# Editing a nanobody against ClpS

Our target is the ATP-dependent Clp protease adapter protein ClpS from Rhizobiaceae.

Target sequence: MAGDTTLTPKTTTKPKLERPKLYKVMLVNDDYTPREFVTMVLKAVFRMSEDTGRRVMMTAHQMGVAVVVVCTKDIAETKATEAIDLAKEAGFPLMFTTEPEE

Starting nanobody, numbered sequentially along the chain: EVQLVESGGGLVQAGGSLRLSCAASGRTGSILYMGWFRQAPGKERTFVARIKWKRGRTYYADSVKGRFTISRDNAKNTVYLQMNSLKPEDTAIYYCAALVLGSGGPGELYWGQGTQVTVSS

In silico complex, binder last:
Amino acid sequence: MAGDTTLTPKTTTKPKLERPKLYKVMLVNDDYTPREFVTMVLKAVFRMSEDTGRRVMMTAHQMGVAVVVVCTKDIAETKATEAIDLAKEAGFPLMFTTEPEE
Amino acid sequence: EVQLVESGGGLVQAGGSLRLSCAASGRTGSILYMGWFRQAPGKERTFVARIKWKRGRTYYADSVKGRFTISRDNAKNTVYLQMNSLKPEDTAIYYCAALVLGSGGPGELYWGQGTQVTVSS
Repeated sequence: MAGDTTLTPKTTTKPKLERPKLYKVMLVNDDYTPREFVTMVLKAVFRMSEDTGRRVMMTAHQMGVAVVVVCTKDIAETKATEAIDLAKEAGFPLMFTTEPEE
Repeated sequence: EVQLVESGGGLVQAGGSLRLSCAASGRTGSILYMGWFRQAPGKERTFVARIKWKRGRTYYADSVKGRFTISRDNAKNTVYLQMNSLKPEDTAIYYCAALVLGSGGPGELYWGQGTQVTVSS
């Protein structure tokens, strides 16, 4: 039996598993929505603690925008829509947007 | 962690110009925005200008629009504030800030130490 080829394990070129593309949910500052309402939305929809919610709210107030969370596209859009709808029901123009992480 | 160091403040006559710099170091790859803020004695820190780090879109407070220009040098991880036609009302401590993407959680806002700008009449 002619030589058993000492096999270097074939480098399997697996298709690289695609990472799910991640999206940022952004909170946009406005001059009309009360700060306590913004904090409440962050707690209720994004499950932040009171301290984290206030810090994110203040970042948006100071910087004009804040990053709320990074997650998959479907979750980001669902959460942003939930937050926007809660604000609409309360009569405020509070806005959340989604954009790719990069 | 991101560290921010401002420079370029000083005393200048009304109508003059100054250029502030803010160098970022540390994990700068996750910076989303950098900006400038100012705080006059006894007053709240207020927005002056910010720049979206990767795409360069700029935003200005109405009080400085047309006189101040924010710009960046990504290779040096540095943001600049060119301040022209300075007025005594521009006297303040100027702070650099960076909004940085967090790992799965909320973003983080980092501040520099501040640099004094004094505009004399």

Every structure and binding outcome here is computed rather than measured.

## Round 1: R50W

We begin in the binder's CDR2 with R50W. The arginine hydrogen-bonds to the backbone of target M63 and rests against M63 and G64. Next to the starting design, our incumbent, the variant is predicted to bind worse. It has no reliable placement, perhaps because a bulky ring cannot reproduce arginine's reach to the backbone. We keep R50.

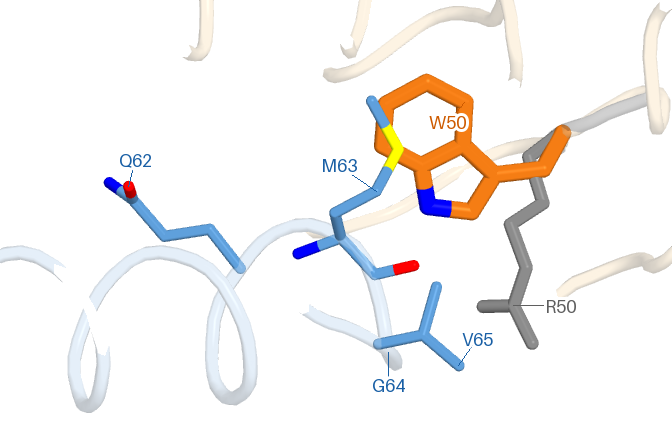
R50W laid onto the earlier pose, with the old side chain gray, the new one orange and target Q62, M63, G64 and V65 blue. Dashes in these pictures mark polar contacts in a single prediction; some don't hold up in repeat predictions, and the text doesn't count them.

## Round 2: L99S

In CDR3, L99S replaces a leucine lying against target M63 and V65. The predicted consequence is weakened binding, so L99 stays. The variant's position is uncertain, but serine is probably too small and polar to cover these hydrophobic neighbors.

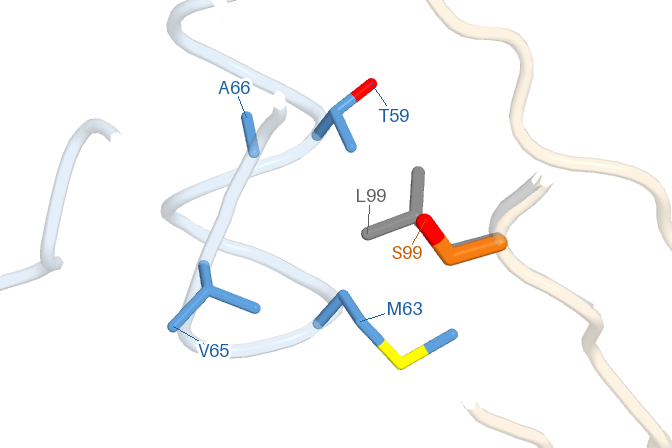
L99S laid onto the earlier pose, near target T59, M63, V65 and A66.

## Round 3: L101A

L101A trims a CDR3 leucine that touches target K24, V67 and E101. Relative to the incumbent, it weakens the modelled association, and we drop it. No dependable pose emerges; a lone methyl group may offer too little nonpolar surface.

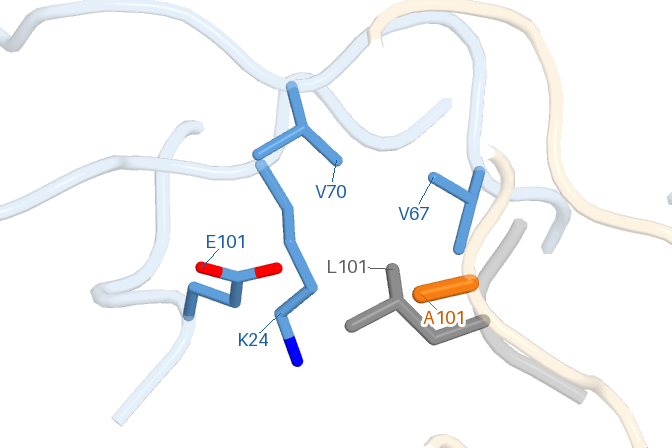
L101A beside target K24, V67, V70 and E101.

## Round 4: L101V

Now take that same leucine, against target K24, V67 and E101, and try L101V. Following this edit, the complex is predicted to be more stable, giving us a new incumbent. Valine only grazes target K24, V70 and E101, so the contacts do not explain the gain. Its compact, branched shape may suit the loop.

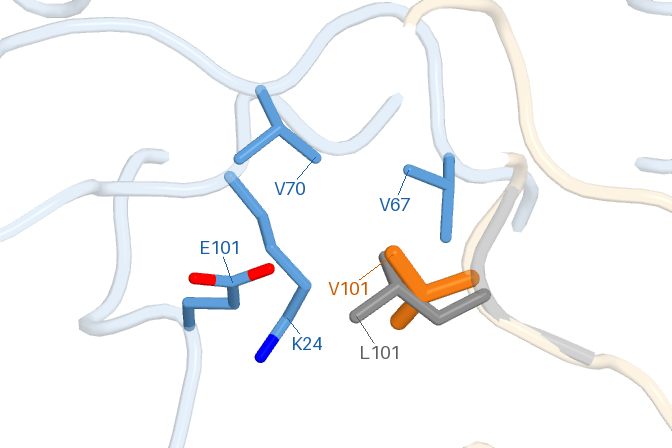
L101V beside target K24, V67, V70 and E101.

## Round 5: R50Y

R50Y puts tyrosine where the binder's arginine bonds to the backbone of target M63. Next to the incumbent, this variant is expected to bind far worse, and we discard it. It cannot be placed with confidence. Tyrosine can donate a hydrogen bond, but its rigid, neutral ring is probably a poor substitute here.

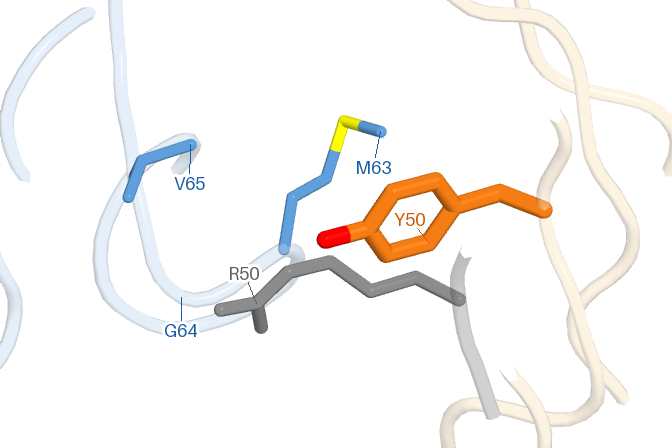
R50Y with target M63, G64 and V65.

## Round 6: R50T

What about a small polar residue? R50T replaces the same arginine beside target M63 and G64. The computed consequence is greatly weakened binding, so R50 remains. Again we have no trustworthy pose; threonine lacks the charge and may fall short of the target backbone.

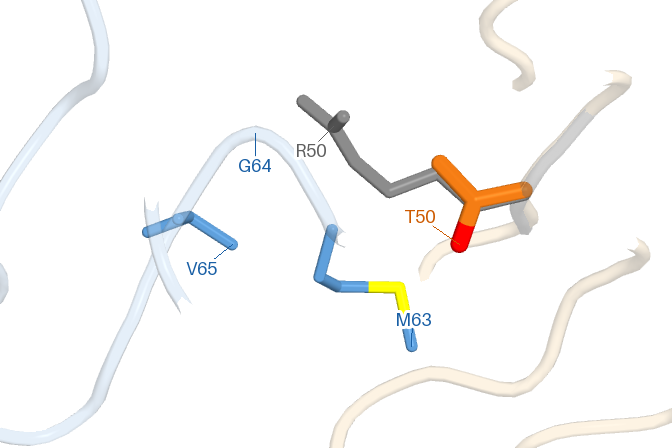
R50T laid onto the earlier pose, with target M63, G64 and V65.

## Round 7: L109F

Back in CDR3, L109F changes a leucine resting on T59, in a target helix. Relative to the incumbent, it sharply weakens the predicted association, and we retain leucine. The new contacts are unresolved, though the larger, flat ring may fit poorly against the helix.

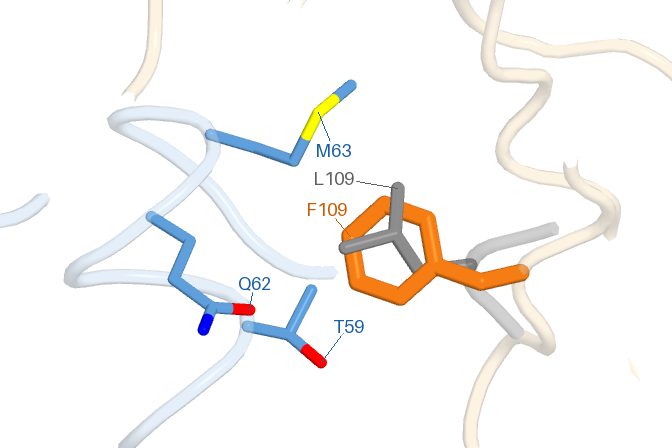
L109F with target T59, Q62 and M63.

## Round 8: G102K

G102K adds a long, positive side chain at a CDR3 glycine with no consistent target contact. Following the edit, the modelled complex is far more stable, and we carry it forward. Yet the lysine merely brushes target V70, which hardly explains so large a gain. It might restrict the loop's flexibility or add a longer-range attraction to acidic target residues.

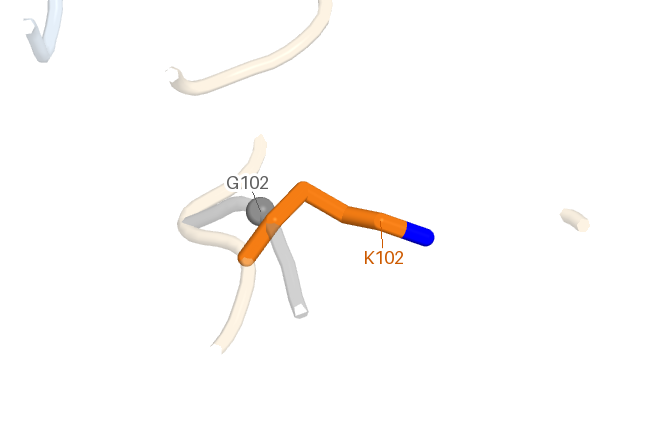
G102K, with no target residue close enough to be drawn.

## Round 9: P106M

P106M replaces a CDR3 proline that now nestles against target M48, T52, V56 and V68. Next to the incumbent, the variant is predicted to bind far worse, so proline stays. No convincing arrangement emerges. Methionine is hydrophobic too, which suggests that proline's compact shape or its restraint on the backbone is what matters.

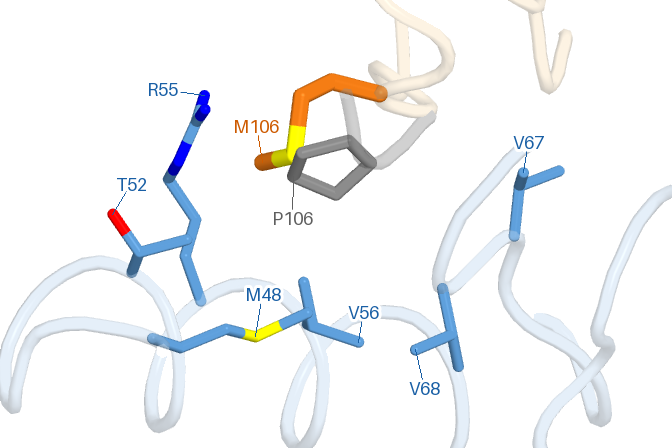
P106M among target M48, T52, R55, V56, V67 and V68.

## Round 10: L32D

Moving to CDR1, L32D puts a negative charge where leucine touches target K24 and M26. The predicted consequence is strengthened binding, and this becomes the incumbent. Aspartate forms a salt bridge with target K24. It also sits near the like charge of target E99, while binder K52 now lies close to target K24. The new bridge presumably outweighs those repulsions.

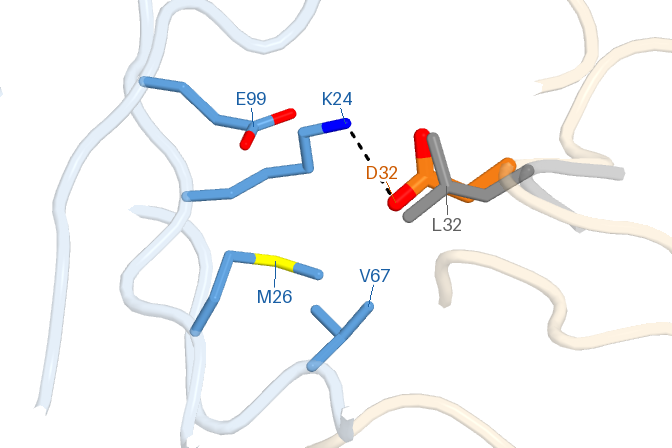
L32D with target K24, M26, V67 and E99.

## Round 11: V101T

V101T swaps a methyl for a hydroxyl on the CDR3 valine that lightly touches target K24, V67, V70 and E101. Relative to the incumbent, it weakens the computed association, so we keep valine. Threonine makes the same glancing contacts, leaving the loss unexplained by them. With shape nearly unchanged, we can infer a preference for nonpolar character.

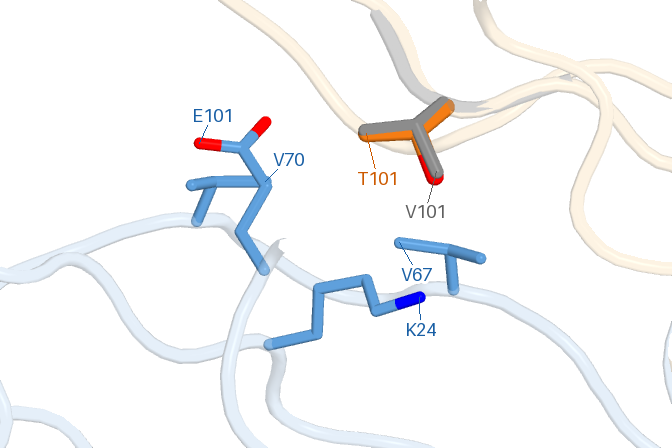
V101T beside target K24, V67, V70 and E101.

## Round 12: Y33F

Y33F removes the hydroxyl from a CDR1 tyrosine lying against target V65. Following the edit, the complex is predicted to be far less stable, and tyrosine stays. Phenylalanine touches target M63 and V65, while binder P106 loses contact with target V68. We see no hydrogen bond from the original hydroxyl to the target, so the cause may be indirect, perhaps a shift in how the binder sits.

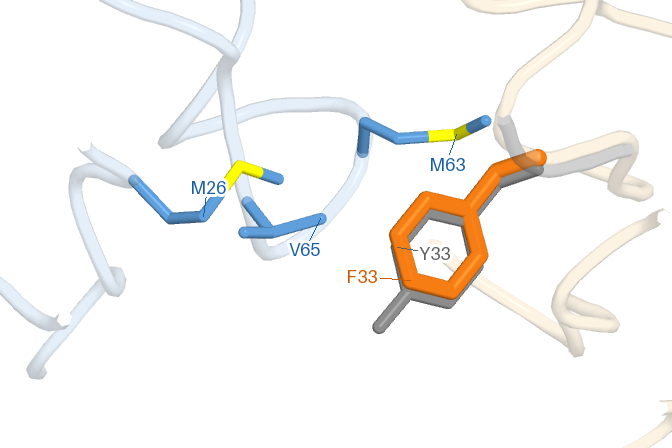
Y33F with target M26, M63 and V65.

## Round 13: R50K

R50K changes the CDR2 arginine that currently bonds to the backbone of target M63 and touches M63, G64 and V65. Next to the incumbent, the variant is expected to bind better, and we adopt it. Lysine keeps the hydrogen bond while giving up the packing. Meanwhile, binder Y33 gains contact with target M63, and binder L109 with target Q62. Taken with tryptophan, tyrosine and threonine, this suggests a need for a long, flexible, positive donor, with slimmer lysine letting its neighbors settle closer.

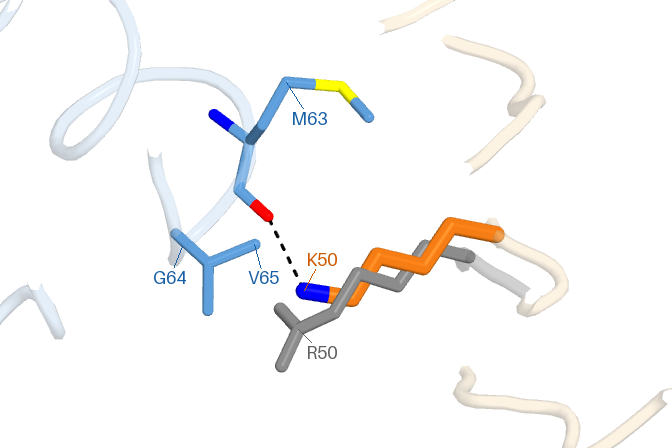
R50K with target M63, G64 and V65.

## Round 14: K54F

Also in CDR2, K54F replaces a lysine that leans on target E102 and hydrogen-bonds to its backbone. The predicted consequence is roughly preserved binding, and the incumbent stands. Phenylalanine keeps the contact without the bond. That bond may contribute little, or the ring may compensate for it.

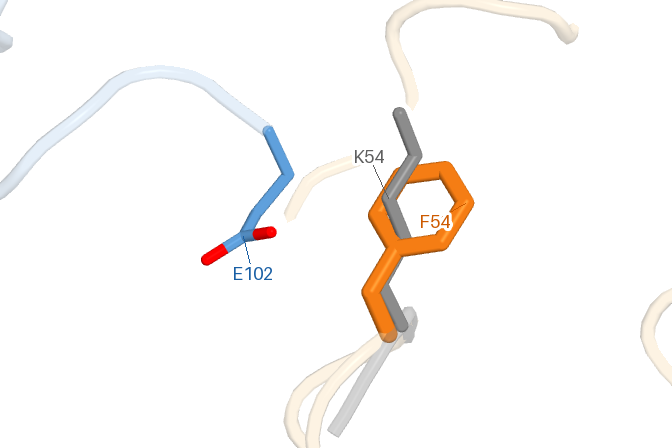
K54F beside target E102.

## Round 15: Y33D

Y33D puts aspartate in place of the CDR1 ring now covering target M63 and V65. Relative to the incumbent, it greatly weakens the modelled association, and we leave it behind. We get no reliable pose, but losing the ring and placing a charge against hydrophobic residues are both plausible costs.

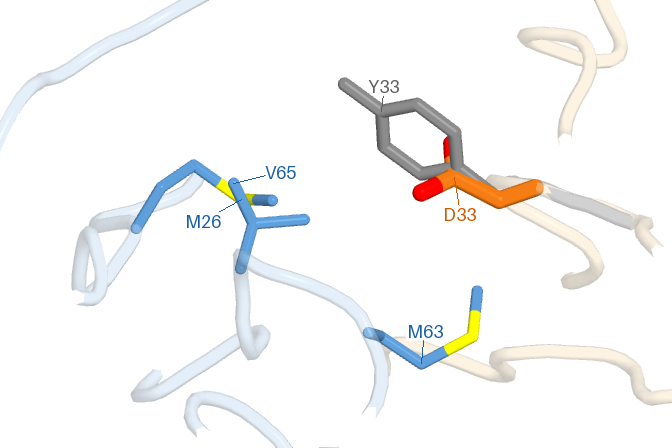
Y33D laid onto the earlier pose, with target M26, M63 and V65.

## Round 16: L109D

L109D replaces the CDR3 leucine now lying along target T59, Q62 and M63. Following the edit, the computed complex is far less stable, so leucine stays. Aspartate hydrogen-bonds to target T59 and touches T59 and M63. Binder L99 gains contact with target M63, and binder W111 with target Q62 and M63, while binder K54 loses its bond to target E102. The added contacts probably cannot repay the cost of partly burying a charge.

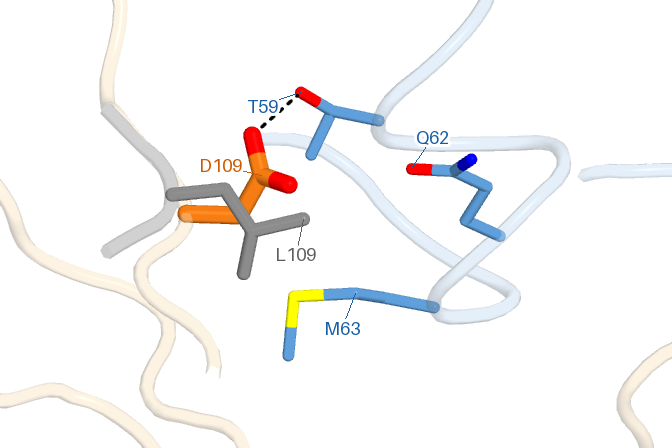
L109D with target T59, Q62 and M63.

## L32D, R50K, L101V and G102K together

Our best design carries these four edits. It is predicted to bind far better than the start, with a confidently modelled interface.

Final sequence: EVQLVESGGGLVQAGGSLRLSCAASGRTGSIDYMGWFRQAPGKERTFVAKIKWKRGRTYYADSVKGRFTISRDNAKNTVYLQMNSLKPEDTAIYYCAALVVKSGGPGELYWGQGTQVTVSS

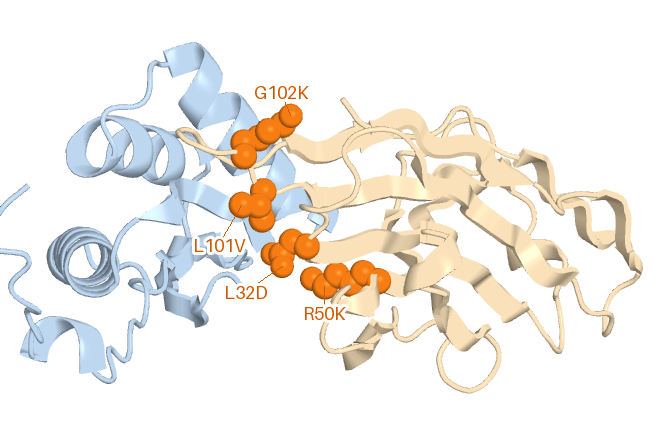
The final complex, with the target pale blue, the binder pale orange and the side chains changed by L32D, R50K, L101V and G102K as orange spheres.

So what does ClpS want from a binder? The predictions favor closely fitted cover over target M63, V65 and V67, supplied by binder Y33 and L99. They favor proline at binder 106, against target M48, T52, V56 and V68, and leucine at binder 109 along the helix.

They also favor well-placed charges: lysine at binder 50 reaching the backbone of target M63, and aspartate at binder 32 pairing with target K24. In CDR3, valine at 101 and lysine at 102 are preferred despite their light contact, while CDR2 position 54 tolerates phenylalanine. Other modelled contacts remain untested: binder F37 against target Q62 and M63, binder K52's salt bridge to target E99, and binder G107's backbone bonds to target R55 and V67.

On the binder, the predictions argue against aromatic or short residues at 50, serine at 99, alanine or threonine at 101, methionine at 106, and phenylalanine or aspartate at either 33 or 109.